Changes to a minibinder against a DMP19 domain protein

The target is the bacterial DNA mimic protein DMP19 C-terminal domain-containing protein.

Target sequence: MLSEKDKRWDRFISEICYRDSATLSEIQKKAVLCFWYDAEMNNGGFSGYSDVFPDTDLKELESALKEIANDDFVDNLRKAITDGKADGWVETDRAFYRFEPSLSTLLEEYVEANKDVIFD

Starting minibinder sequence: SKEKDEFIAALAEVLTELVRAGVDDDSIREFIRQSAADFLKERGIDDPPVLFELFGRGAHRYKRILAQ

Backbone model:
């Protein structure tokens, strides 16, 4: 059964996440960055994310994680950039999967908190 | 789309059963990955962003199930 929260989450994905970044507000840009980062981290980990989204401005991603998530996610990203290659991002990926709450949970709450502005 | 939403709902029902059965995290993530790939293959869709969307939405439902 889909709650209003579930419907809004699906709407965010369908209406916002596929838009050209040039058309997005700053709130929308940060949310979309977190969505695709979470999606690919859960699929191919940090190396997969880097391969699929090679043009990501990692400073913008860091800023998005700082606003939407928490210091654990920010620190994990920083370590992935500076040190993660040494072990093939194994520890980066393991840490990401263990964080509580998850990035998708934090992003869903951000969409809820900003529902009046995130859909234009 | 309606088809993607129905897929995610059906996947969530199966994920609930897998979690209840004590299936490990890696196996559940692989099941989500394979299910998303199968959804695209059945429809002739070769669109990597759609695959990533479905995997992300599946993983999100999985985490919500674990939190309950």
């Amino acid at each position: 059964m889909l709650s209003e929260k579930d419907k809004r989450w699906d709407r965010f994905i369908s209406e916002i996440c596929y838009r050209d970044s040039a058309t997005l507000s700053e709130i929308q840009k940060k949310a979309v960055l977190c969505f695709w980062y979470d999606a690919e981290m859960n699929n191919g980990g940090f190396s997969g994310y880097s391969d699929v989204f090679p043009d990501t401005d990692l400073k913008e991603l860091e800023s998005a994680l700082k606003e939407i998530a928490n210091d654990d996610f920010v620190d994990n990203l920083r370590k992935a950039i500076t040190d993660g290659k040494a072990d093939g991002w194994v520890e980066t990926d393991r840490a990401f999967y263990r964080f509580e709450p998850s990035l998708s949970t934090l992003l869903e709450e951000y969409v809820e908190a900003n529902k009046d502005v995130i859909f234009d | 789309s309606k088809e993607k939403d129905e897929f995610i709902a059906a996947l969530a029902e199966v994920l609930t059963e897998l979690v209840r059965a004590g299936v490990d995290d890696d196996s559940i993530r692989e099941f989500i990955r394979q299910s998303a790939a199968d959804f695209l293959k059945e429809r002739g869709i070769d669109d990597p962003p759609v695959l990533f969307e479905l995997f992300g939405r599946g993983a999100h439902r999985y985490k919500r199930i674990l939190a309950q």

All structures and outcomes here were computed rather than measured, so real binding may differ.

The first mutant, F55L/H60L, was predicted to strongly disfavor complex formation. In the starting binder's third helix, Phe55 rested against the target's Asn42 and Asn43, while His60 lay against target Trp9, Ser104 and Glu108 and hydrogen bonded to the serine and glutamate. Leucine cannot make those bonds, but the mutant had no reliable placement on the target, and this pair alone could not show which change mattered.

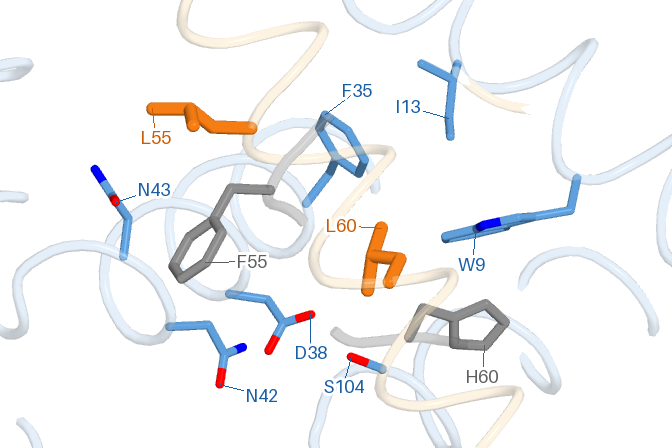
F55L/H60L near target Trp9, Asn42, Asn43 and Ser104, with old side chains in gray, new ones in orange and target residues in blue. Only one of the repeated predictions is pictured each time, with dashes for its possible hydrogen bonds; only those that persist from model to model count as bonds in the text.

Grafting H60Y onto the starting design greatly loosened its predicted grip. Tyrosine keeps a ring and can hydrogen bond, but its hydroxyl reaches much farther than histidine's nitrogens. It may have been too long for the site at target Trp9, Ser104 and Glu108, though the modelled complex was too uncertain to confirm that.

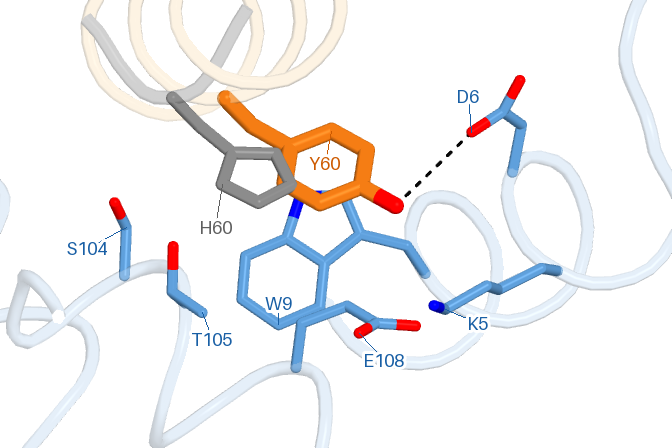
H60Y on the binder, with target Trp9, Ser104, Thr105 and Glu108.

The R29K mutant's modelled grip was looser than the starting design's. Arg29, in the binder's second helix, had hydrogen bonded to target Asn42 and leaned on target Tyr97. The lysine version could not be placed with confidence. Since the charge was preserved, arginine's reach or its flat guanidinium group probably mattered.

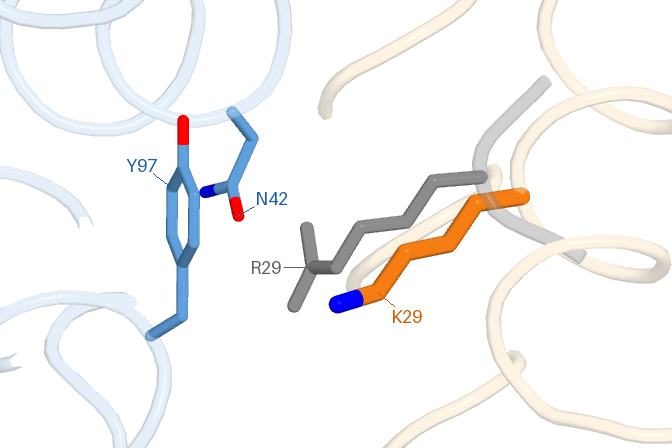
R29K on the binder, with target Asn42 and Tyr97.

For H60L alone, the computed strength of binding shrank sharply, and no dependable bound arrangement emerged. Replacing the binder's histidine was therefore damaging even with its Phe55 intact. A likely reason is that leucine offers neither a flat ring to target Trp9 nor polar atoms to target Ser104 and Glu108.

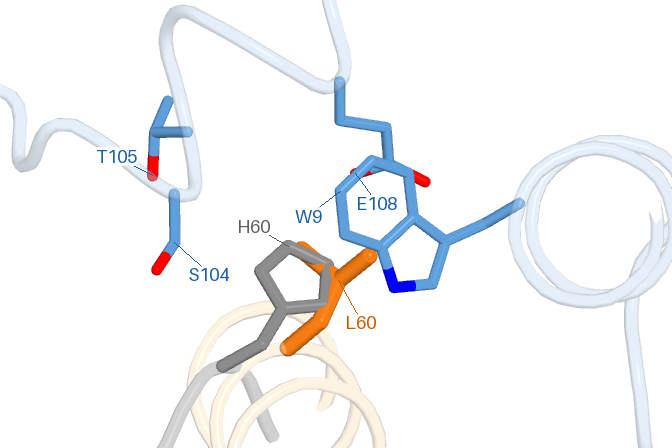
H60L on the binder, with target Trp9, Ser104, Thr105 and Glu108.

Once F52W/F55K was introduced, the predicted interaction weakened greatly. In the binder's third helix, Phe52 had sat against target Trp36, Glu40 and Val52, a turn away from where Phe55 met target Asn42 and Asn43. Extra bulk at the first position or a charge at the second could have been responsible, but there was no trustworthy complex to help separate them.

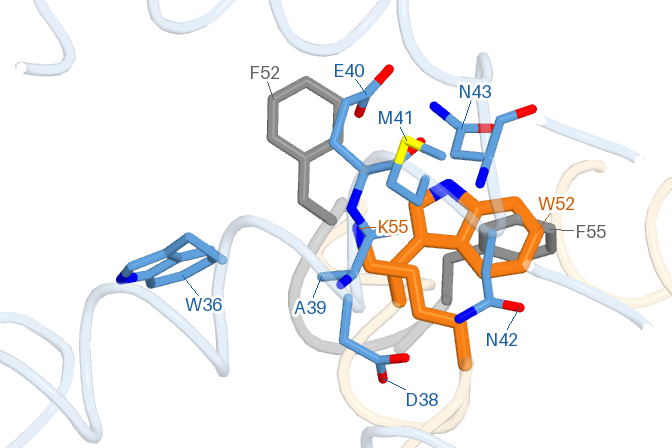
F52W/F55K laid onto the earlier design's pose, near target Trp36, Glu40, Asn42 and Asn43.

Binding-wise, R33S/E53M was predicted to be badly impaired. Arg33, in the binder's second helix, had hydrogen bonded to the backbone of target Asn43. Glu53, in its third helix, had fitted against target Ile13, Tyr18 and Trp36 and hydrogen bonded to the tyrosine. Serine is short and methionine is a poor hydrogen bond acceptor, so either change could have contributed. The mutant's own contacts were unresolved.

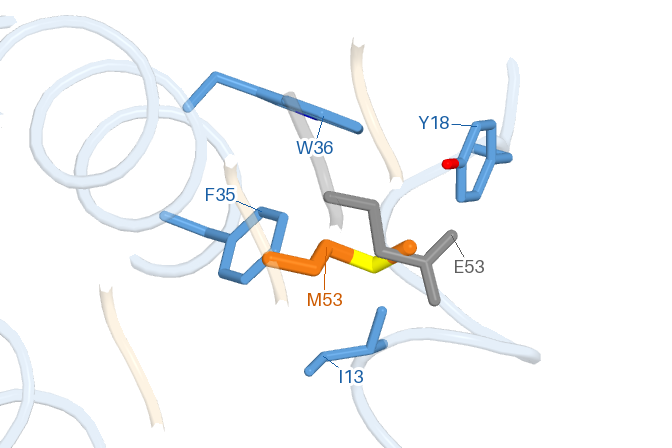
E53M laid onto the earlier design's pose, with target Ile13, Tyr18, Phe35 and Trp36.

R33L/R61I was expected to heavily disfavor complex formation. Leucine could not reproduce the bond from binder Arg33 to the backbone of target Asn43, while Arg61, in the binder's third helix, had only grazed target Leu2. The mutant had no convincing placement, and those modest contacts hardly explain so large a drop.

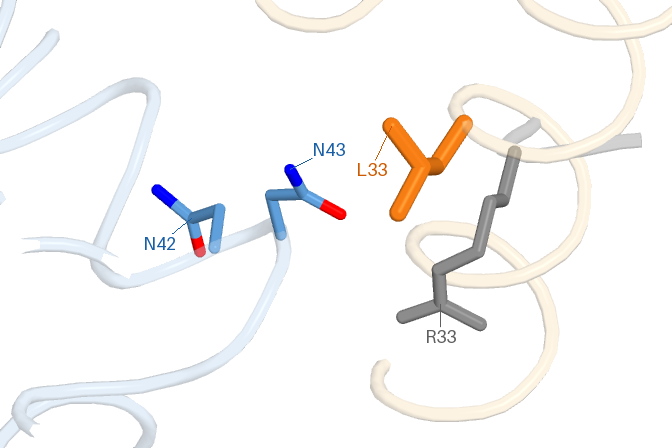
R33L on the binder, with target Asn42 and Asn43.

Putting R64K into the starting design greatly improved its predicted grip. Arg64, near the end of the binder's third helix, had formed a salt bridge with target Asp6. Lysine kept that bridge and also paired with target Glu108, suggesting that its compact charged tip fitted better between the acidic side chains. This became the best design so far, and R64K was carried forward.

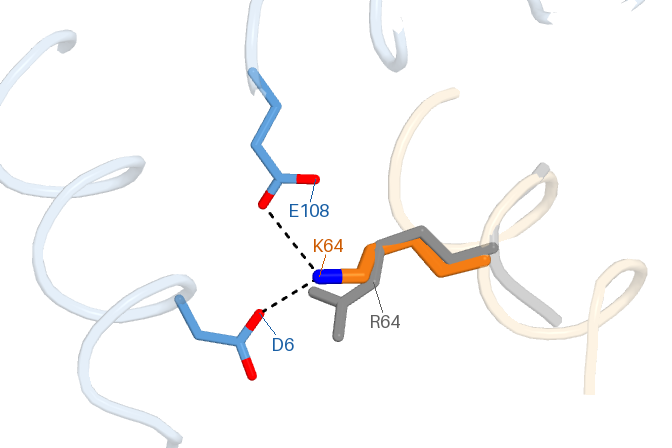
R64K on the binder, with target Asp6 and Glu108.

The R33K mutant's computed grip was about as tight as that of the best design so far. In that design, binder Arg33 hydrogen bonded to the backbone of both Asn42 and Asn43 on the target. Lysine kept only the Asn43 bond but also settled against that residue, apparently an even trade. The change was not kept.

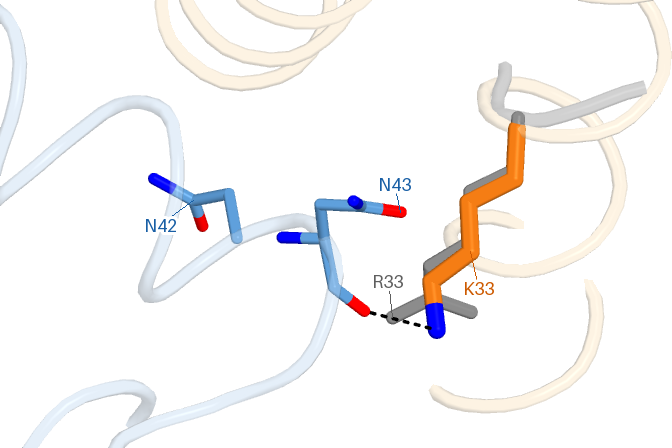
R33K on the binder, with target Asn42 and Asn43.

With R57Y, the predicted strength of binding fell steeply. Arg57, in the binder's third helix, had made a salt bridge with target Asp10 while lying against target Ile13. Tyrosine could in principle cover the isoleucine but has no positive charge for the aspartate, which may be why no well-defined complex appeared.

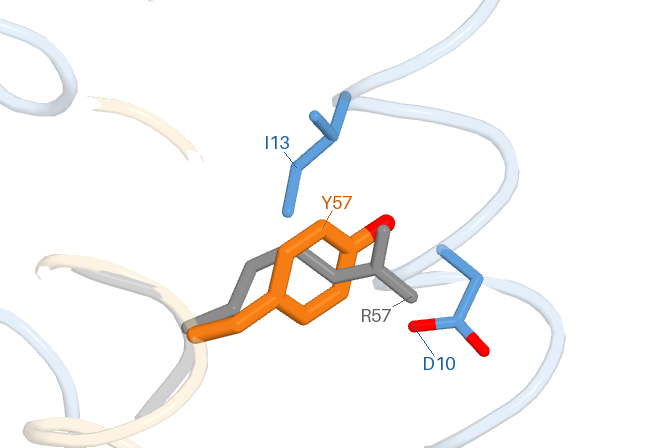
R57Y on the binder, with target Asp10 and Ile13.

Once F52A was introduced, the modelled interaction strengthened. The binder's alanine still touched target Trp36 and Glu40, and it met target Ala39 in place of Val52. Binder Pro48 and Pro49 took up the contact with target Val52, and Pro49 also reached target Trp36. Removing the ring seemingly let the start of the third helix nestle closer, outweighing the lost hydrogen bonds from binder Arg33 to the target's Asn42 backbone and between the binder's Pro49 backbone and target Tyr18. F52A joined R64K in the best design so far.

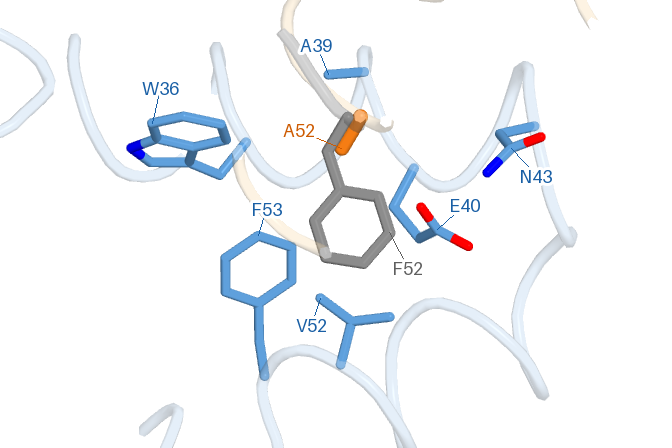
F52A on the binder, with target Trp36, Ala39, Glu40 and Val52.

In terms of predicted binding, R57F was severely impaired, and its position on the target was uncertain. Like tyrosine, phenylalanine offered a ring where binder Arg57 had supplied both a flexible stalk for target Ile13 and a charge for target Asp10. Hydrophobic surface alone appeared insufficient here.

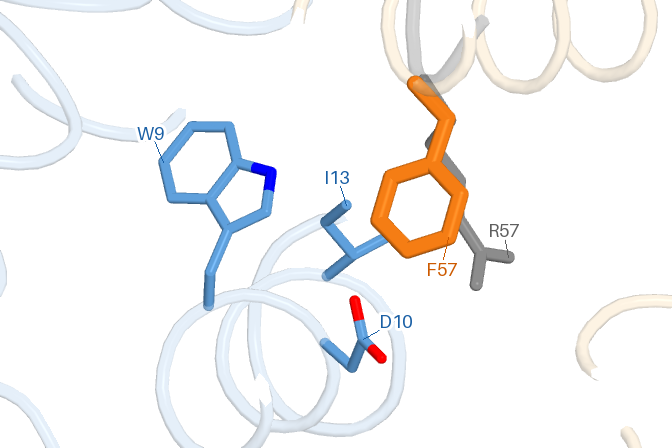
R57F on the binder, with target Trp9, Asp10 and Ile13.

L51F/R57E was computed to strongly disfavor complex formation and gave no reliable bound structure. Leu51, in the binder's third helix, had only brushed target Asn43. The other change replaced the binder's salt bridge to target Asp10 with a like charge. Repulsion is a plausible cause, consistent with the other losses of Arg57, although a contribution from L51F could not be excluded.

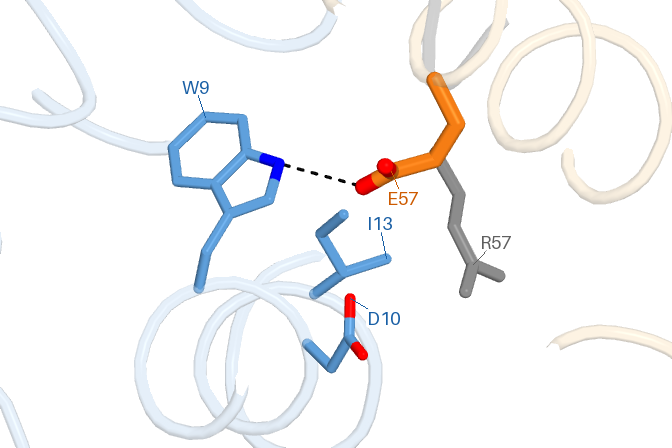
R57E on the binder, with target Trp9, Asp10 and Ile13.

Grafting E53D onto the best design so far loosened its expected grip a great deal. Aspartate kept the hydrogen bond to target Tyr18 and the contacts that binder Glu53 by then made with target Tyr18, Phe35 and Trp36, but it no longer reached target Ile13. Farther along the helix, binder Arg57 and Lys63 lost their salt bridges to target Asp10 and Glu100, respectively, and binder Ala59 left target Asn42. Shortening the side chain by one carbon may have shifted how the whole helix sat.

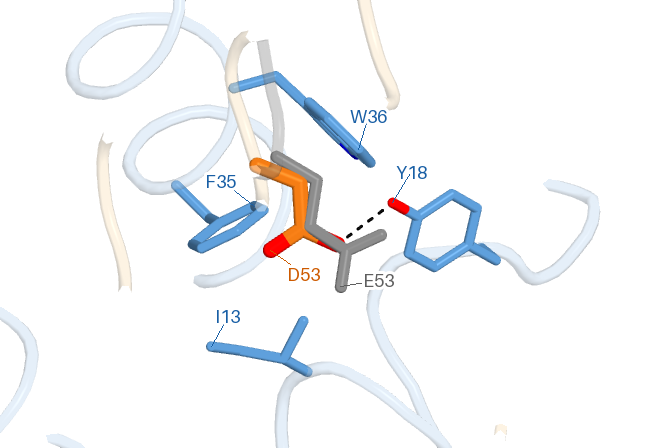
E53D on the binder, with target Ile13, Tyr18, Phe35 and Trp36.

The R33Y/K64L mutant's predicted grip was far looser than that of the best design so far, with no credible docked arrangement. Binder Arg33 was by this point only skimming target Asn43, whereas binder Lys64 bridged target Asp6 and Glu108. Losing the lysine's charge is the more obvious explanation, but neither change was tested alone.

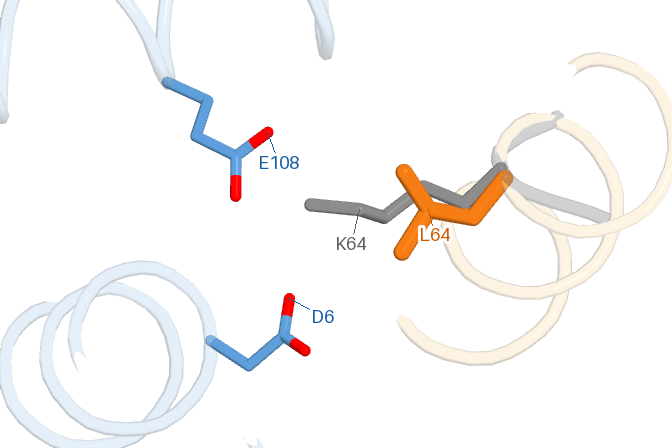
K64L laid onto the earlier design's pose, with target Asp6 and Glu108.

For R33E/R61M, the modelled strength of binding shrank. Binder Glu33 made only glancing contact with target Asn43, as the arginine had, and binder Met61 found no consistent partner where Arg61 had grazed target Leu2. These contacts explain little. Making the binder more negative may have been unfavorable beside a target surface rich in acidic residues.

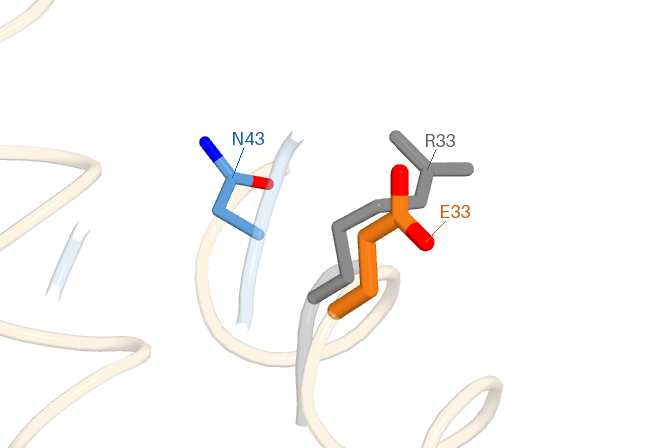
R33E on the binder, with target Asn43.

With H60F in place, the predicted interaction weakened drastically. The binder's phenylalanine still lay against target Trp9, Ser104 and Glu108, but the hydrogen bonds to the serine and glutamate were gone. Taken with the leucine and tyrosine mutants, this suggests that filling the site was not enough, and that polar atoms had to sit where histidine puts them.

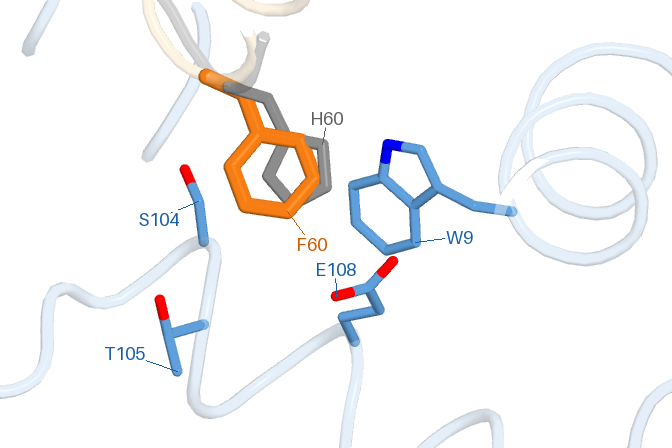
H60F on the binder, with target Trp9, Ser104, Thr105 and Glu108.

Binding-wise, E53K came out heavily impaired in the prediction and could not be positioned reliably. Binder Glu53 had been tucked among target Ile13, Tyr18, Phe35 and Trp36. Lysine has the length to reach them, but it reverses the charge and cannot accept a hydrogen bond from the tyrosine. Alongside E53D, this suggests that both length and the carboxylate mattered.

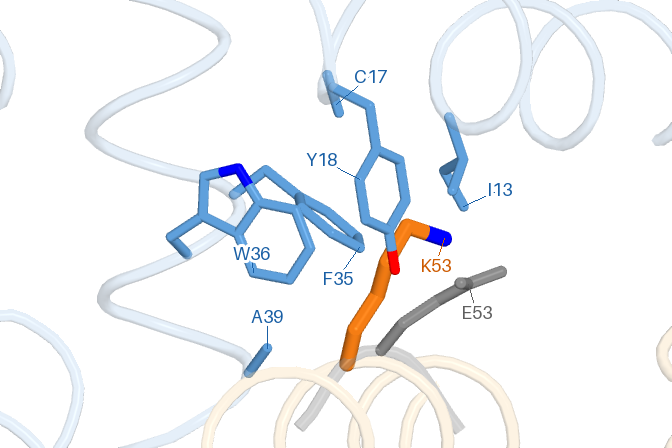
E53K laid onto the earlier design's pose, near target Ile13, Tyr18, Phe35 and Trp36.

P49L/F55V was predicted to strongly favor complex formation. Near the start of the binder's third helix, Pro49 had touched target Trp36, Val52 and Phe53. Leucine instead lay against target Tyr18, Trp36 and Phe53, an aromatic patch well suited to a larger hydrophobic side chain. Binder Val55 kept the phenylalanine's contacts with target Asn42 and Asn43 with less bulk. Binder Arg33 also regained its bond to the target's Asn42 backbone, and both it and binder Leu51 closed against target Asn43. The pair may have allowed a snugger fit, though neither change can be credited alone, and both were kept.

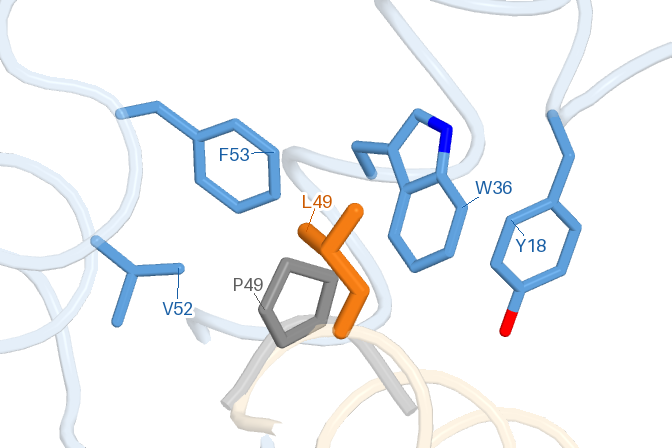
P49L on the binder, with target Tyr18, Trp36, Val52 and Phe53.

The best design overall was P49L/F52A/F55V/R64K, which had a confidently modelled interface and far better predicted binding than the start.

Its sequence: SKEKDEFIAALAEVLTELVRAGVDDDSIREFIRQSAADFLKERGIDDPLVLAELVGRGAHRYKKILAQ

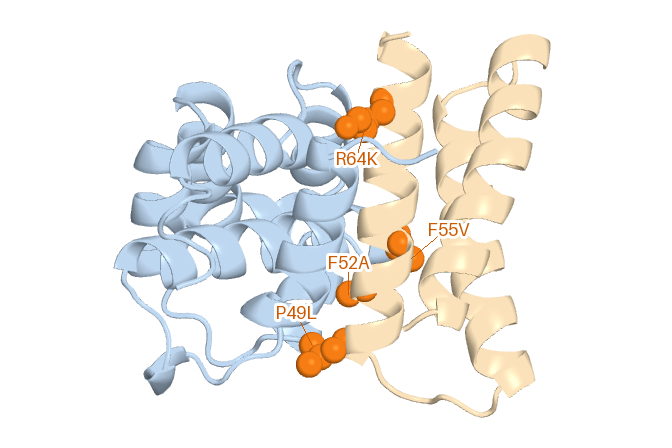
The whole final complex, with the target in pale blue, the binder in pale orange and the side chains that differ from the start as orange spheres.

For this target, the predictions favored a binder whose third helix carries most of the interface through closely fitted polar side chains. That meant glutamate at binder position 53 for target Tyr18 and its hydrophobic neighbors, arginine at 57 for target Asp10 and Ile13, histidine at 60 for target Trp9, Ser104 and Glu108, and lysine at 64 for target Asp6 and Glu108. They also favored a small alanine at 52 against target Trp36, Ala39 and Glu40 and, as a pair, leucine at 49 on the aromatic patch with valine at 55 over target Asn42 and Asn43. In the binder's second helix, arginine was preferred to lysine at 29, while either served at 33.

The predictions argued against hydrophobic or larger aromatic replacements for binder His60, rings in place of Arg57, and a shorter or positive side chain in place of Glu53. Every mutant that removed a positively charged side chain without supplying another also fared worse, although many of those carried a second change. Even swaps that kept the charge went both ways, so the computed preference was for side chains that match each site in length and shape as well as charge.